The target is a cupin type-2 domain-containing protein from Cutaneotrichosporon oleaginosum.

Target sequence: MAVTPSAARYITGHDASGKSVFLYEGAIPTFTAGLDAVTQHGLPWSAADPPDLADNTDTQLTTTTQIHTGAGSTARFLVVPPGNTAVMHRTATLDYIIIQKGEIVLELDDGSERVCREGDLVVQRGTNHAWHNRSDKPCQFYAIILTAPLPKINGKQLEASHA

Starting nanobody (numbered sequentially along the chain): QVQLVESGGGLVQAGDSLRLACAASGIISNLKAMGWFRQAPGKEREYIARIVWSKPNIYYADSVKGRYTISRDNAKNTAYLQMNSLKPEDTANYYCAAYVLEKNDGNNPITMYWGQGTQVTVSS

Every structure and outcome here comes from computation rather than experiment.

## Variant 1: Val52 and Leu101

Against the target, methionine in place of Val52 with valine in place of Leu101 makes for a far worse predicted binder. In the parent, meaning the best design so far, Val52 of the CDR2 loop rests against the target's Asp36 and Ala37, while Leu101 of CDR3 grazes target Gln40. The variant has no reliable binding pose. Methionine may be too long for valine's spot, but either substitution could be responsible. The starting design stays the parent.

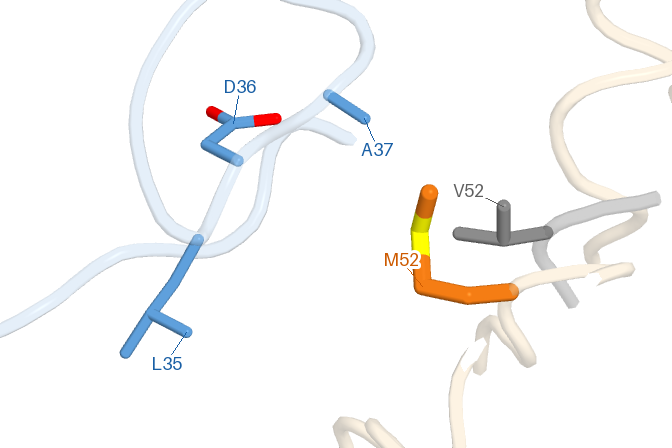
Methionine in place of Val52, with the old side chain gray, the new one orange, and target residues Leu35, Asp36 and Ala37 blue. In every panel, a dashed line is a polar contact in that particular model; only those that persist from model to model count as bonds in the text.

## Variant 2: Ile110

The change is proline in place of Ile110, and the binder's modelled hold becomes far looser. This CDR3 isoleucine lies against a hydrophobic patch formed by the target's Val38 and Pro81. With proline, no convincing complex forms, perhaps because its ring reaches less far and restricts the loop's backbone. Isoleucine stays.

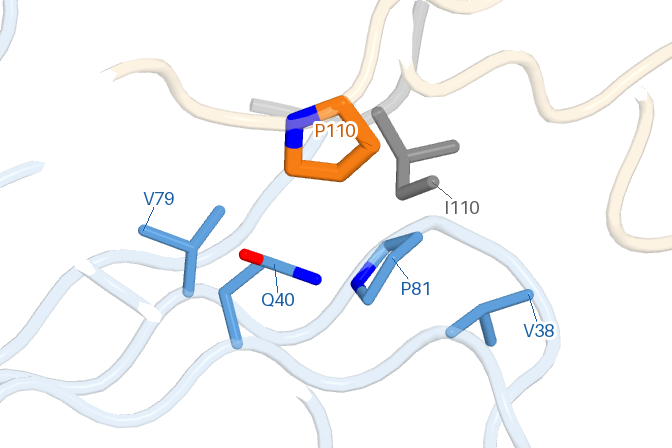
Proline in place of Ile110, beside target Val38, Gln40 and Pro81.

## Variant 3: CDR2 and Asn108

As a result of phenylalanine in place of Val52, alanine in place of Asn57, methionine in place of Tyr59 and leucine in place of Asn108, predicted affinity is lost. The parent's three CDR2 residues face the target loop from Leu35 to Ala37, and its Asn108 backbone hydrogen-bonds to target Thr30. The variant's placement is uncertain, so the contacts cannot identify a culprit. None of the four is kept.

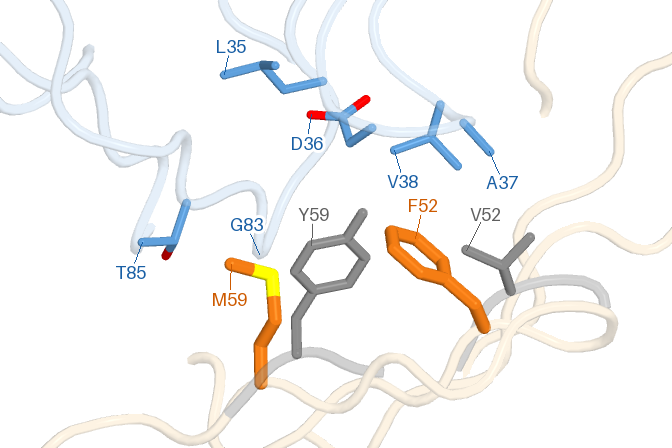
Methionine in place of Tyr59 and phenylalanine in place of Val52, near target Leu35, Asp36 and Ala37.

## Variant 4: Asp105

For asparagine in place of Asp105, computed affinity shows no real departure from the parent. Neither residue makes a lasting target contact from this CDR3 position, which probably explains why removing the negative charge matters so little. The parent is unchanged.

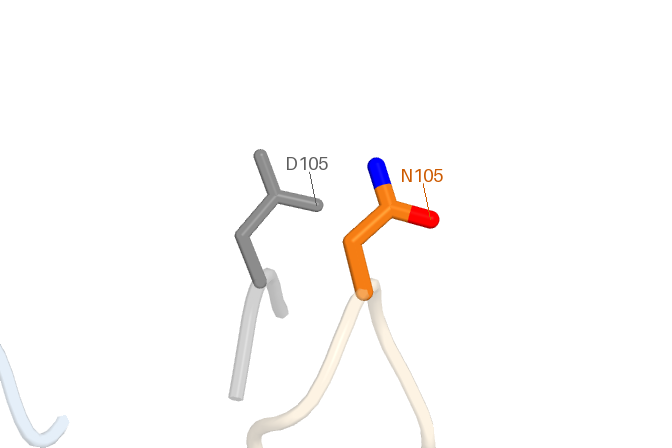
Asparagine in place of Asp105, with no target residue near enough to draw.

## Variant 5: Asn108

Serine in place of Asn108 amounts to a neutral change in predicted binding. The binder's backbone hydrogen bond here switches from target Thr30 to target Gln40. Because the main chain makes the contact, one polar side chain may serve about as well as the other. Serine is not carried forward.

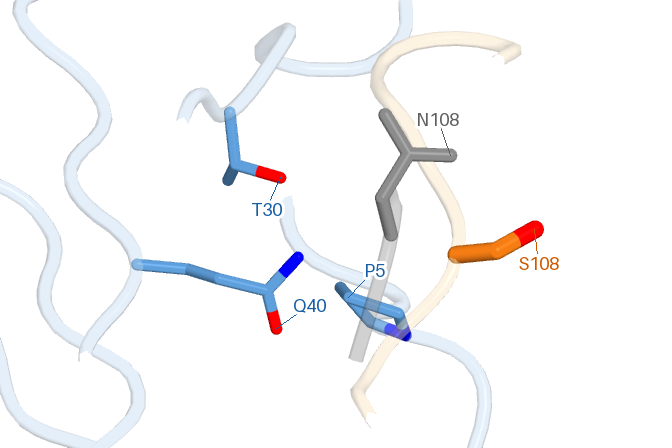
Serine in place of Asn108, near target Pro5, Thr30 and Gln40.

## Variant 6: All three loops

Consider serine in place of Lys32, phenylalanine in place of Arg50, phenylalanine in place of Ile110 and leucine in place of Met112, which together are predicted to worsen binding greatly. The parent's Arg50 forms a salt bridge with target Asp36 and hydrogen-bonds to the target backbone at Pro82 and Asn84. Phenylalanine's side chain can do neither.

The binder's Ile110 and Met112 also cover target Val38, Pro81 and Pro82, while its Lys32 only skims the surface. With no trustworthy pose for the variant, the damage cannot be apportioned. The parent stands.

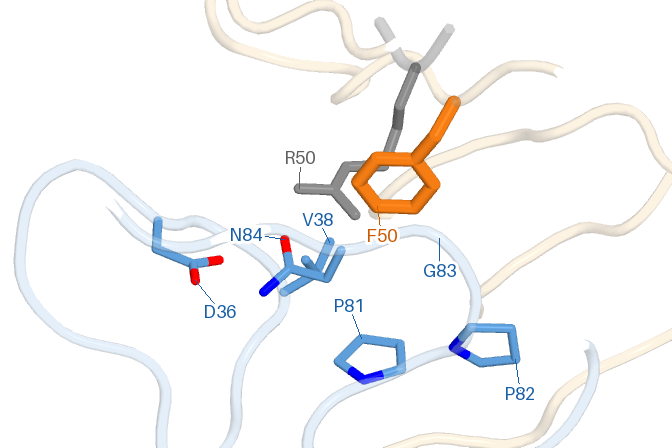
Phenylalanine in place of Arg50, near target Asp36, Pro82 and Asn84.

## Variant 7: Tyr99 and Leu101

Isoleucine in place of Tyr99 with glycine in place of Leu101 makes for a much poorer predicted binder. In the parent's CDR3, Tyr99 lies against target Val38, Pro81 and Pro82 and hydrogen-bonds to the backbone of that last proline. Isoleucine lacks both ring and hydroxyl, and glycine may slacken the loop. Either could explain why the variant finds no settled pose, and both are dropped.

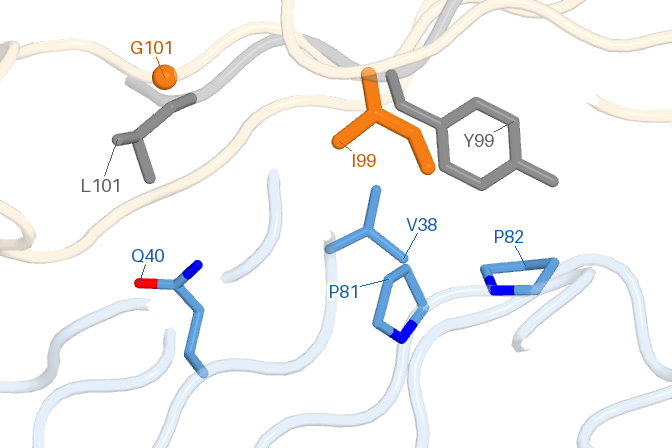
Isoleucine in place of Tyr99 and glycine in place of Leu101, near target Val38, Gln40, Pro81 and Pro82.

## Variant 8: Lys32 and CDR3

The changes are arginine in place of Lys32, glycine in place of Asn104, glutamine in place of Asn108 and glutamate in place of Pro109, and the modelled hold is tighter. The binder's Gln108 keeps the backbone bond to target Thr30 and adds one between their main chains. Its Glu109 leans on target Thr4, where proline had no steady partner.

Arg32 in CDR1 only brushes the target, and the binder's Gly104 makes no lasting contact. The gain may come from a better-seated CDR3, though no substitution is isolated. This variant becomes the parent.

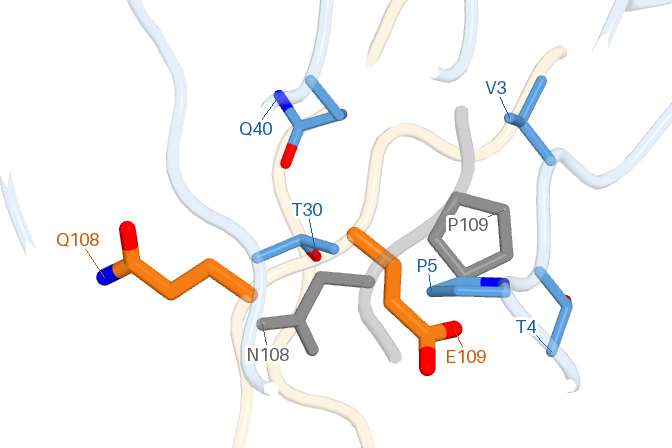
Glutamine in place of Asn108 and glutamate in place of Pro109, near target Thr4, Thr30 and Gln40.

## Variant 9: Ile110

With phenylalanine in place of Ile110, a great deal of predicted affinity is lost. In the new parent, isoleucine nestles against target Val38, Gln40 and Pro81, and its backbone pairs with that of target Val3. The variant cannot be placed with confidence. Phenylalanine is also hydrophobic, so this result and the earlier proline suggest that shape matters here. Isoleucine remains.

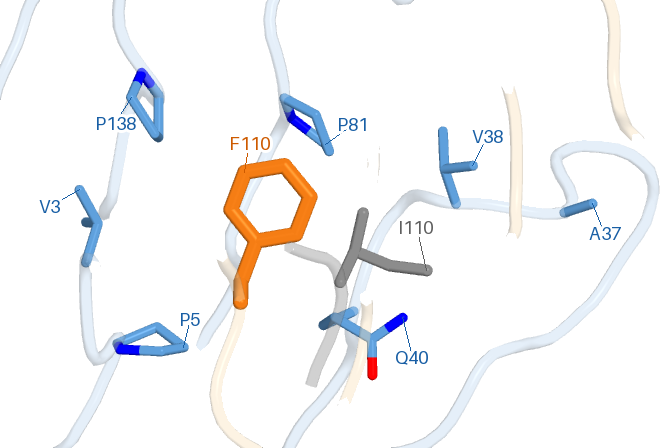
Phenylalanine in place of Ile110, among target Val3, Val38, Gln40 and Pro81.

## Variant 10: Leu101

For phenylalanine in place of Leu101, computed affinity declines from the parent. Leucine lightly touches target Thr32 and Gln40, whereas the larger ring finds no stable contact. The binder's Gln108 does gain a backbone hydrogen bond to target Gln40, so the contacts do not fully explain the decline. Leucine is retained.

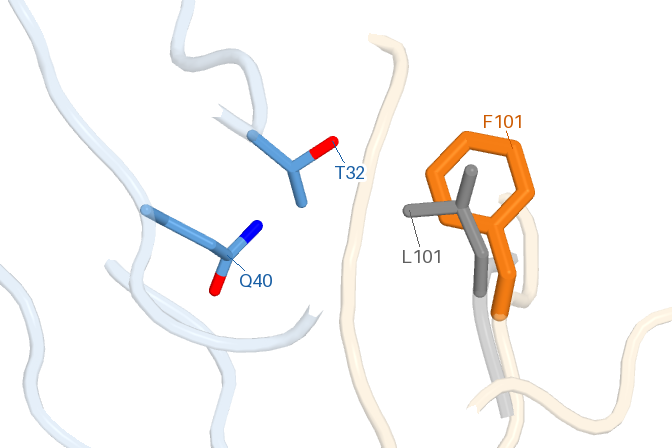
Phenylalanine in place of Leu101, near target Thr32 and Gln40.

## Variant 11: Tyr59 and Ile110

Phenylalanine in place of both Tyr59 and Ile110 adds up to a large predicted setback. The binder's Phe59 still meets target Asp36 but lacks the hydroxyl for bonding to the backbone of target Leu35. Its Phe110 keeps only target Pro81 as a partner.

Elsewhere, the binder's Arg50 loses its salt bridge, its Tyr47 leaves target Arg134, and its Gln108 loses the bond to target Thr30. Phe110 was very damaging alone, so it could account for the result. Neither substitution is kept.

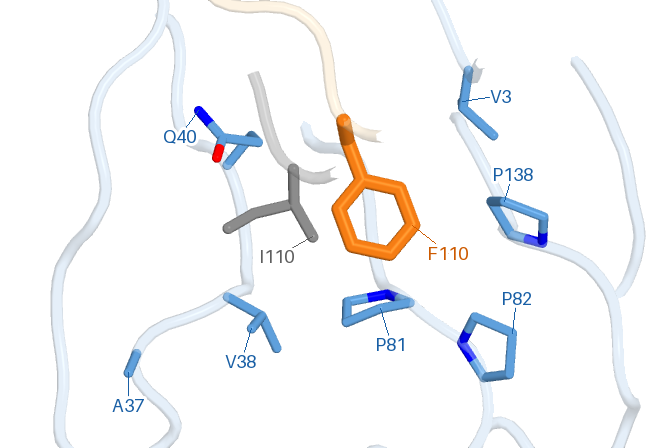
Phenylalanine in place of Ile110, with target Val3, Val38, Gln40, Pro81 and Pro82.

## Variant 12: Tyr59

Consider glycine in place of Tyr59, which is predicted to improve binding. Glycine gives up tyrosine's contacts with target Leu35 and Asp36 and merely grazes target Asn84. The binder's Arg32 gains a hydrogen bond to target Thr32, while its Val52 and Glu109 lose contact with target Ala37 and Thr4, respectively.

These contacts do not readily explain a gain, though removing a bulky ring may let the binder settle more comfortably. Evidently a side chain can touch the target and still be dispensable. This variant is the new parent.

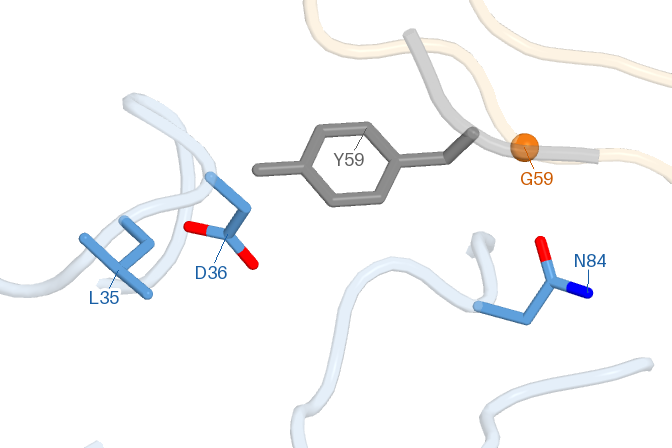
Glycine in place of Tyr59, near target Leu35, Asp36 and Asn84.

## Variant 13: Along CDR3

Asparagine in place of Leu101, leucine in place of both Asp105 and Asn107, and histidine in place of Gln108 make for a worse predicted binder. The parent's Asn107 hydrogen-bonds to the backbone of target Ile28 and lies along target Pro29 and Thr30. Leucine's side chain cannot form that bond and meets target Ala27 instead.

The binder's His108 preserves the backbone bond to target Thr30, its positions 101 and 105 lose only faint contacts, and its Val52 regains target Ala37. Position 107 is therefore a plausible but unproven cause. The parent stays.

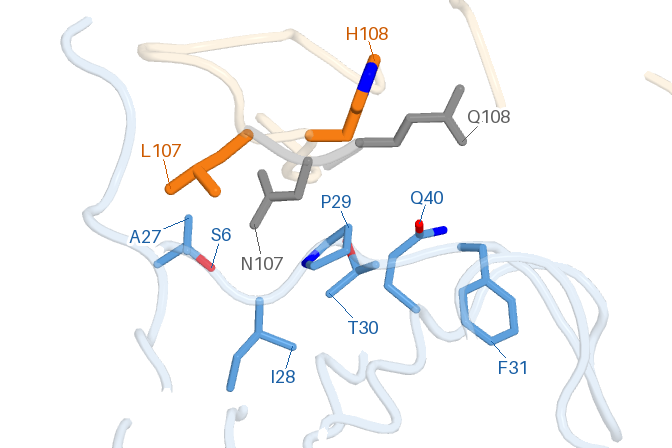
Leucine in place of Asn107 and histidine in place of Gln108, beside target Ala27, Ile28, Pro29 and Thr30.

## Variant 14: Tyr99

The change is leucine in place of Tyr99, and the expected hold is far looser. No dependable pose emerges, and this time the substitution stands alone. The target's Val38, Pro81 and Pro82 seem to need tyrosine's broad ring, its hydrogen-bonding hydroxyl, or both, which also fits the earlier isoleucine variant. Tyrosine is kept.

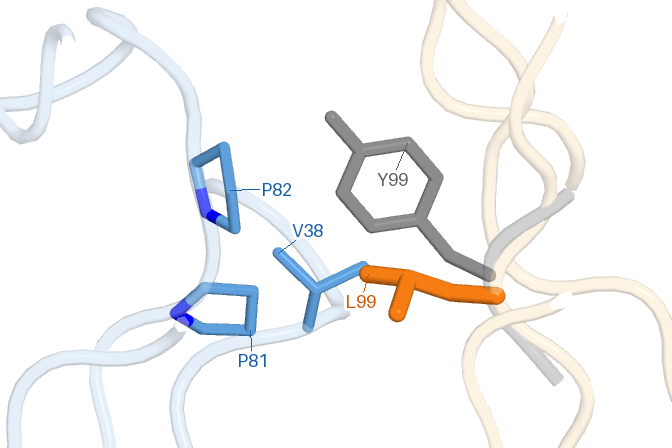
Leucine in place of Tyr99, laid onto the parent's pose beside target Val38, Pro81 and Pro82.

## Variant 15: Pro56 and Met112

As a result of glycine in place of Pro56 and valine in place of Met112, predicted affinity is gained. Position 56 in CDR2 has no steady target contact before or after, and valine meets target Pro82 just as methionine did.

Elsewhere, the binder's Val52 now touches target Asp36, its Ile110 reaches target Thr32, and its Gln108 backbone bonds to target Gln40, although its Asn107 loses the bond to target Ile28. A compact valine or a more flexible CDR2 might allow a closer fit. Both substitutions pass into the new parent.

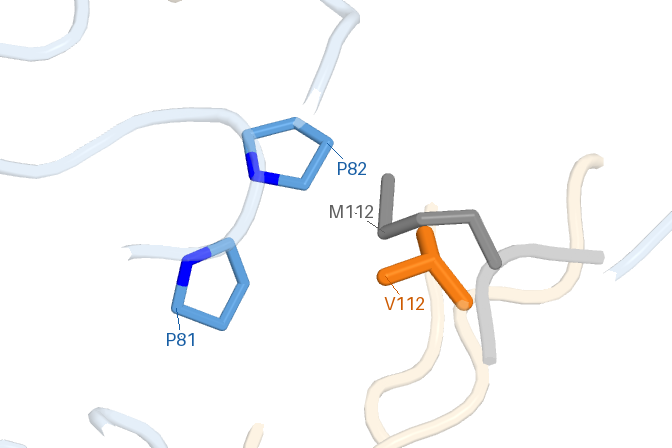
Valine in place of Met112, beside target Pro81 and Pro82.

## Variant 16: Glutamine at 50

For glutamine in place of Arg50, computed affinity falls below the parent's. This CDR2 arginine pairs with the negative charge of target Asp36 and bonds to the target backbone at Pro82 and Gly83. Glutamine hydrogen-bonds to target Gly83 and Thr85 and touches target Asn84, but these neutral contacts apparently do not replace the salt bridge. Arginine stays.

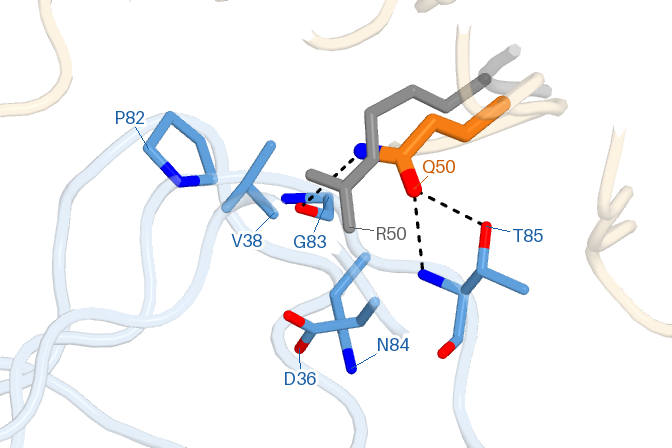
Glutamine in place of Arg50, near target Asp36, Gly83, Asn84 and Thr85.

## Variant 17: Tryptophan at 50

Tryptophan in place of Arg50 amounts to a major setback in predicted binding. The ring spreads across target Asp36, Val38, Gly83, Asn84 and Thr85, yet the salt bridge and hydrogen bonds vanish, and the binder's Val52 parts from target Asp36. Alongside the milder loss with glutamine, this suggests that charge and hydrogen bonding matter more here than covering surface. The parent is retained.

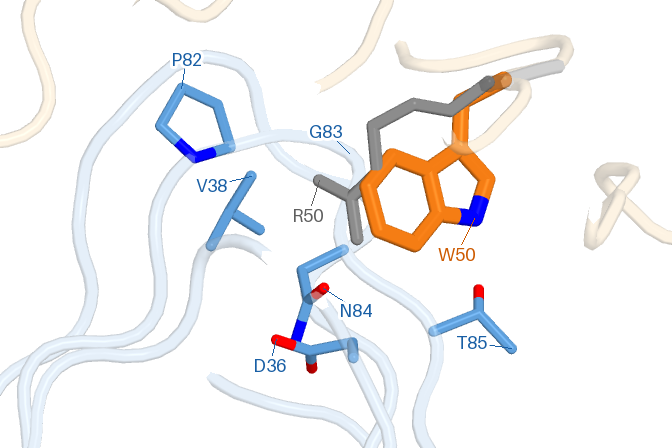
Tryptophan in place of Arg50, near target Asp36, Val38, Gly83, Asn84 and Thr85.

## The resulting design

The best design is variant 15, predicted to bind far better than the start. It carries Arg32, Gly104, Gln108 and Glu109 from variant 8, Gly59 from variant 12, and its own Gly56 and Val112. Confidence in its modelled interface is moderate.

Final sequence: QVQLVESGGGLVQAGDSLRLACAASGIISNLRAMGWFRQAPGKEREYIARIVWSKGNIGYADSVKGRYTISRDNAKNTAYLQMNSLKPEDTANYYCAAYVLEKGDGNQEITVYWGQGTQVTVSS

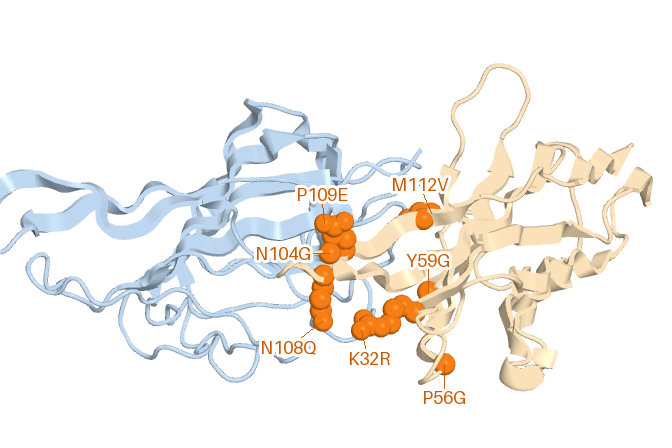
The whole final complex, with the target pale blue, the binder pale orange and the side chains that differ from the start as orange spheres.

## What this target wants

The predictions favor a binder that fits the target's Val38, Pro81 and Pro82 patch with tyrosine at 99 and isoleucine at 110, and answers target Asp36 with a positively charged arginine at 50. Valine at binder position 112 suits the same patch, though it was only tried together with Gly56.

Around that core, the favored design lays CDR3 positions 107 to 111 against target Ala2, Thr4, Pro29, Thr30 and Gln40, with polar residues at 107 to 109 and hydrogen bonds that rely heavily on backbone atoms. Its Arg32 bonds to target Thr32, and glycine is preferred to tyrosine at 59. The framework's Phe37, Arg45, Tyr47 and Trp114 meet the target loops around Pro82 and Asp136, with Arg45 forming a salt bridge to the aspartate, but their importance was never tested.

The predictions argue against removing the charge at binder position 50, replacing the tyrosine at 99 with an aliphatic residue, putting proline at 110, or placing phenylalanine at 101 or 110. On this surface, they favor matched shape and charge over added bulk.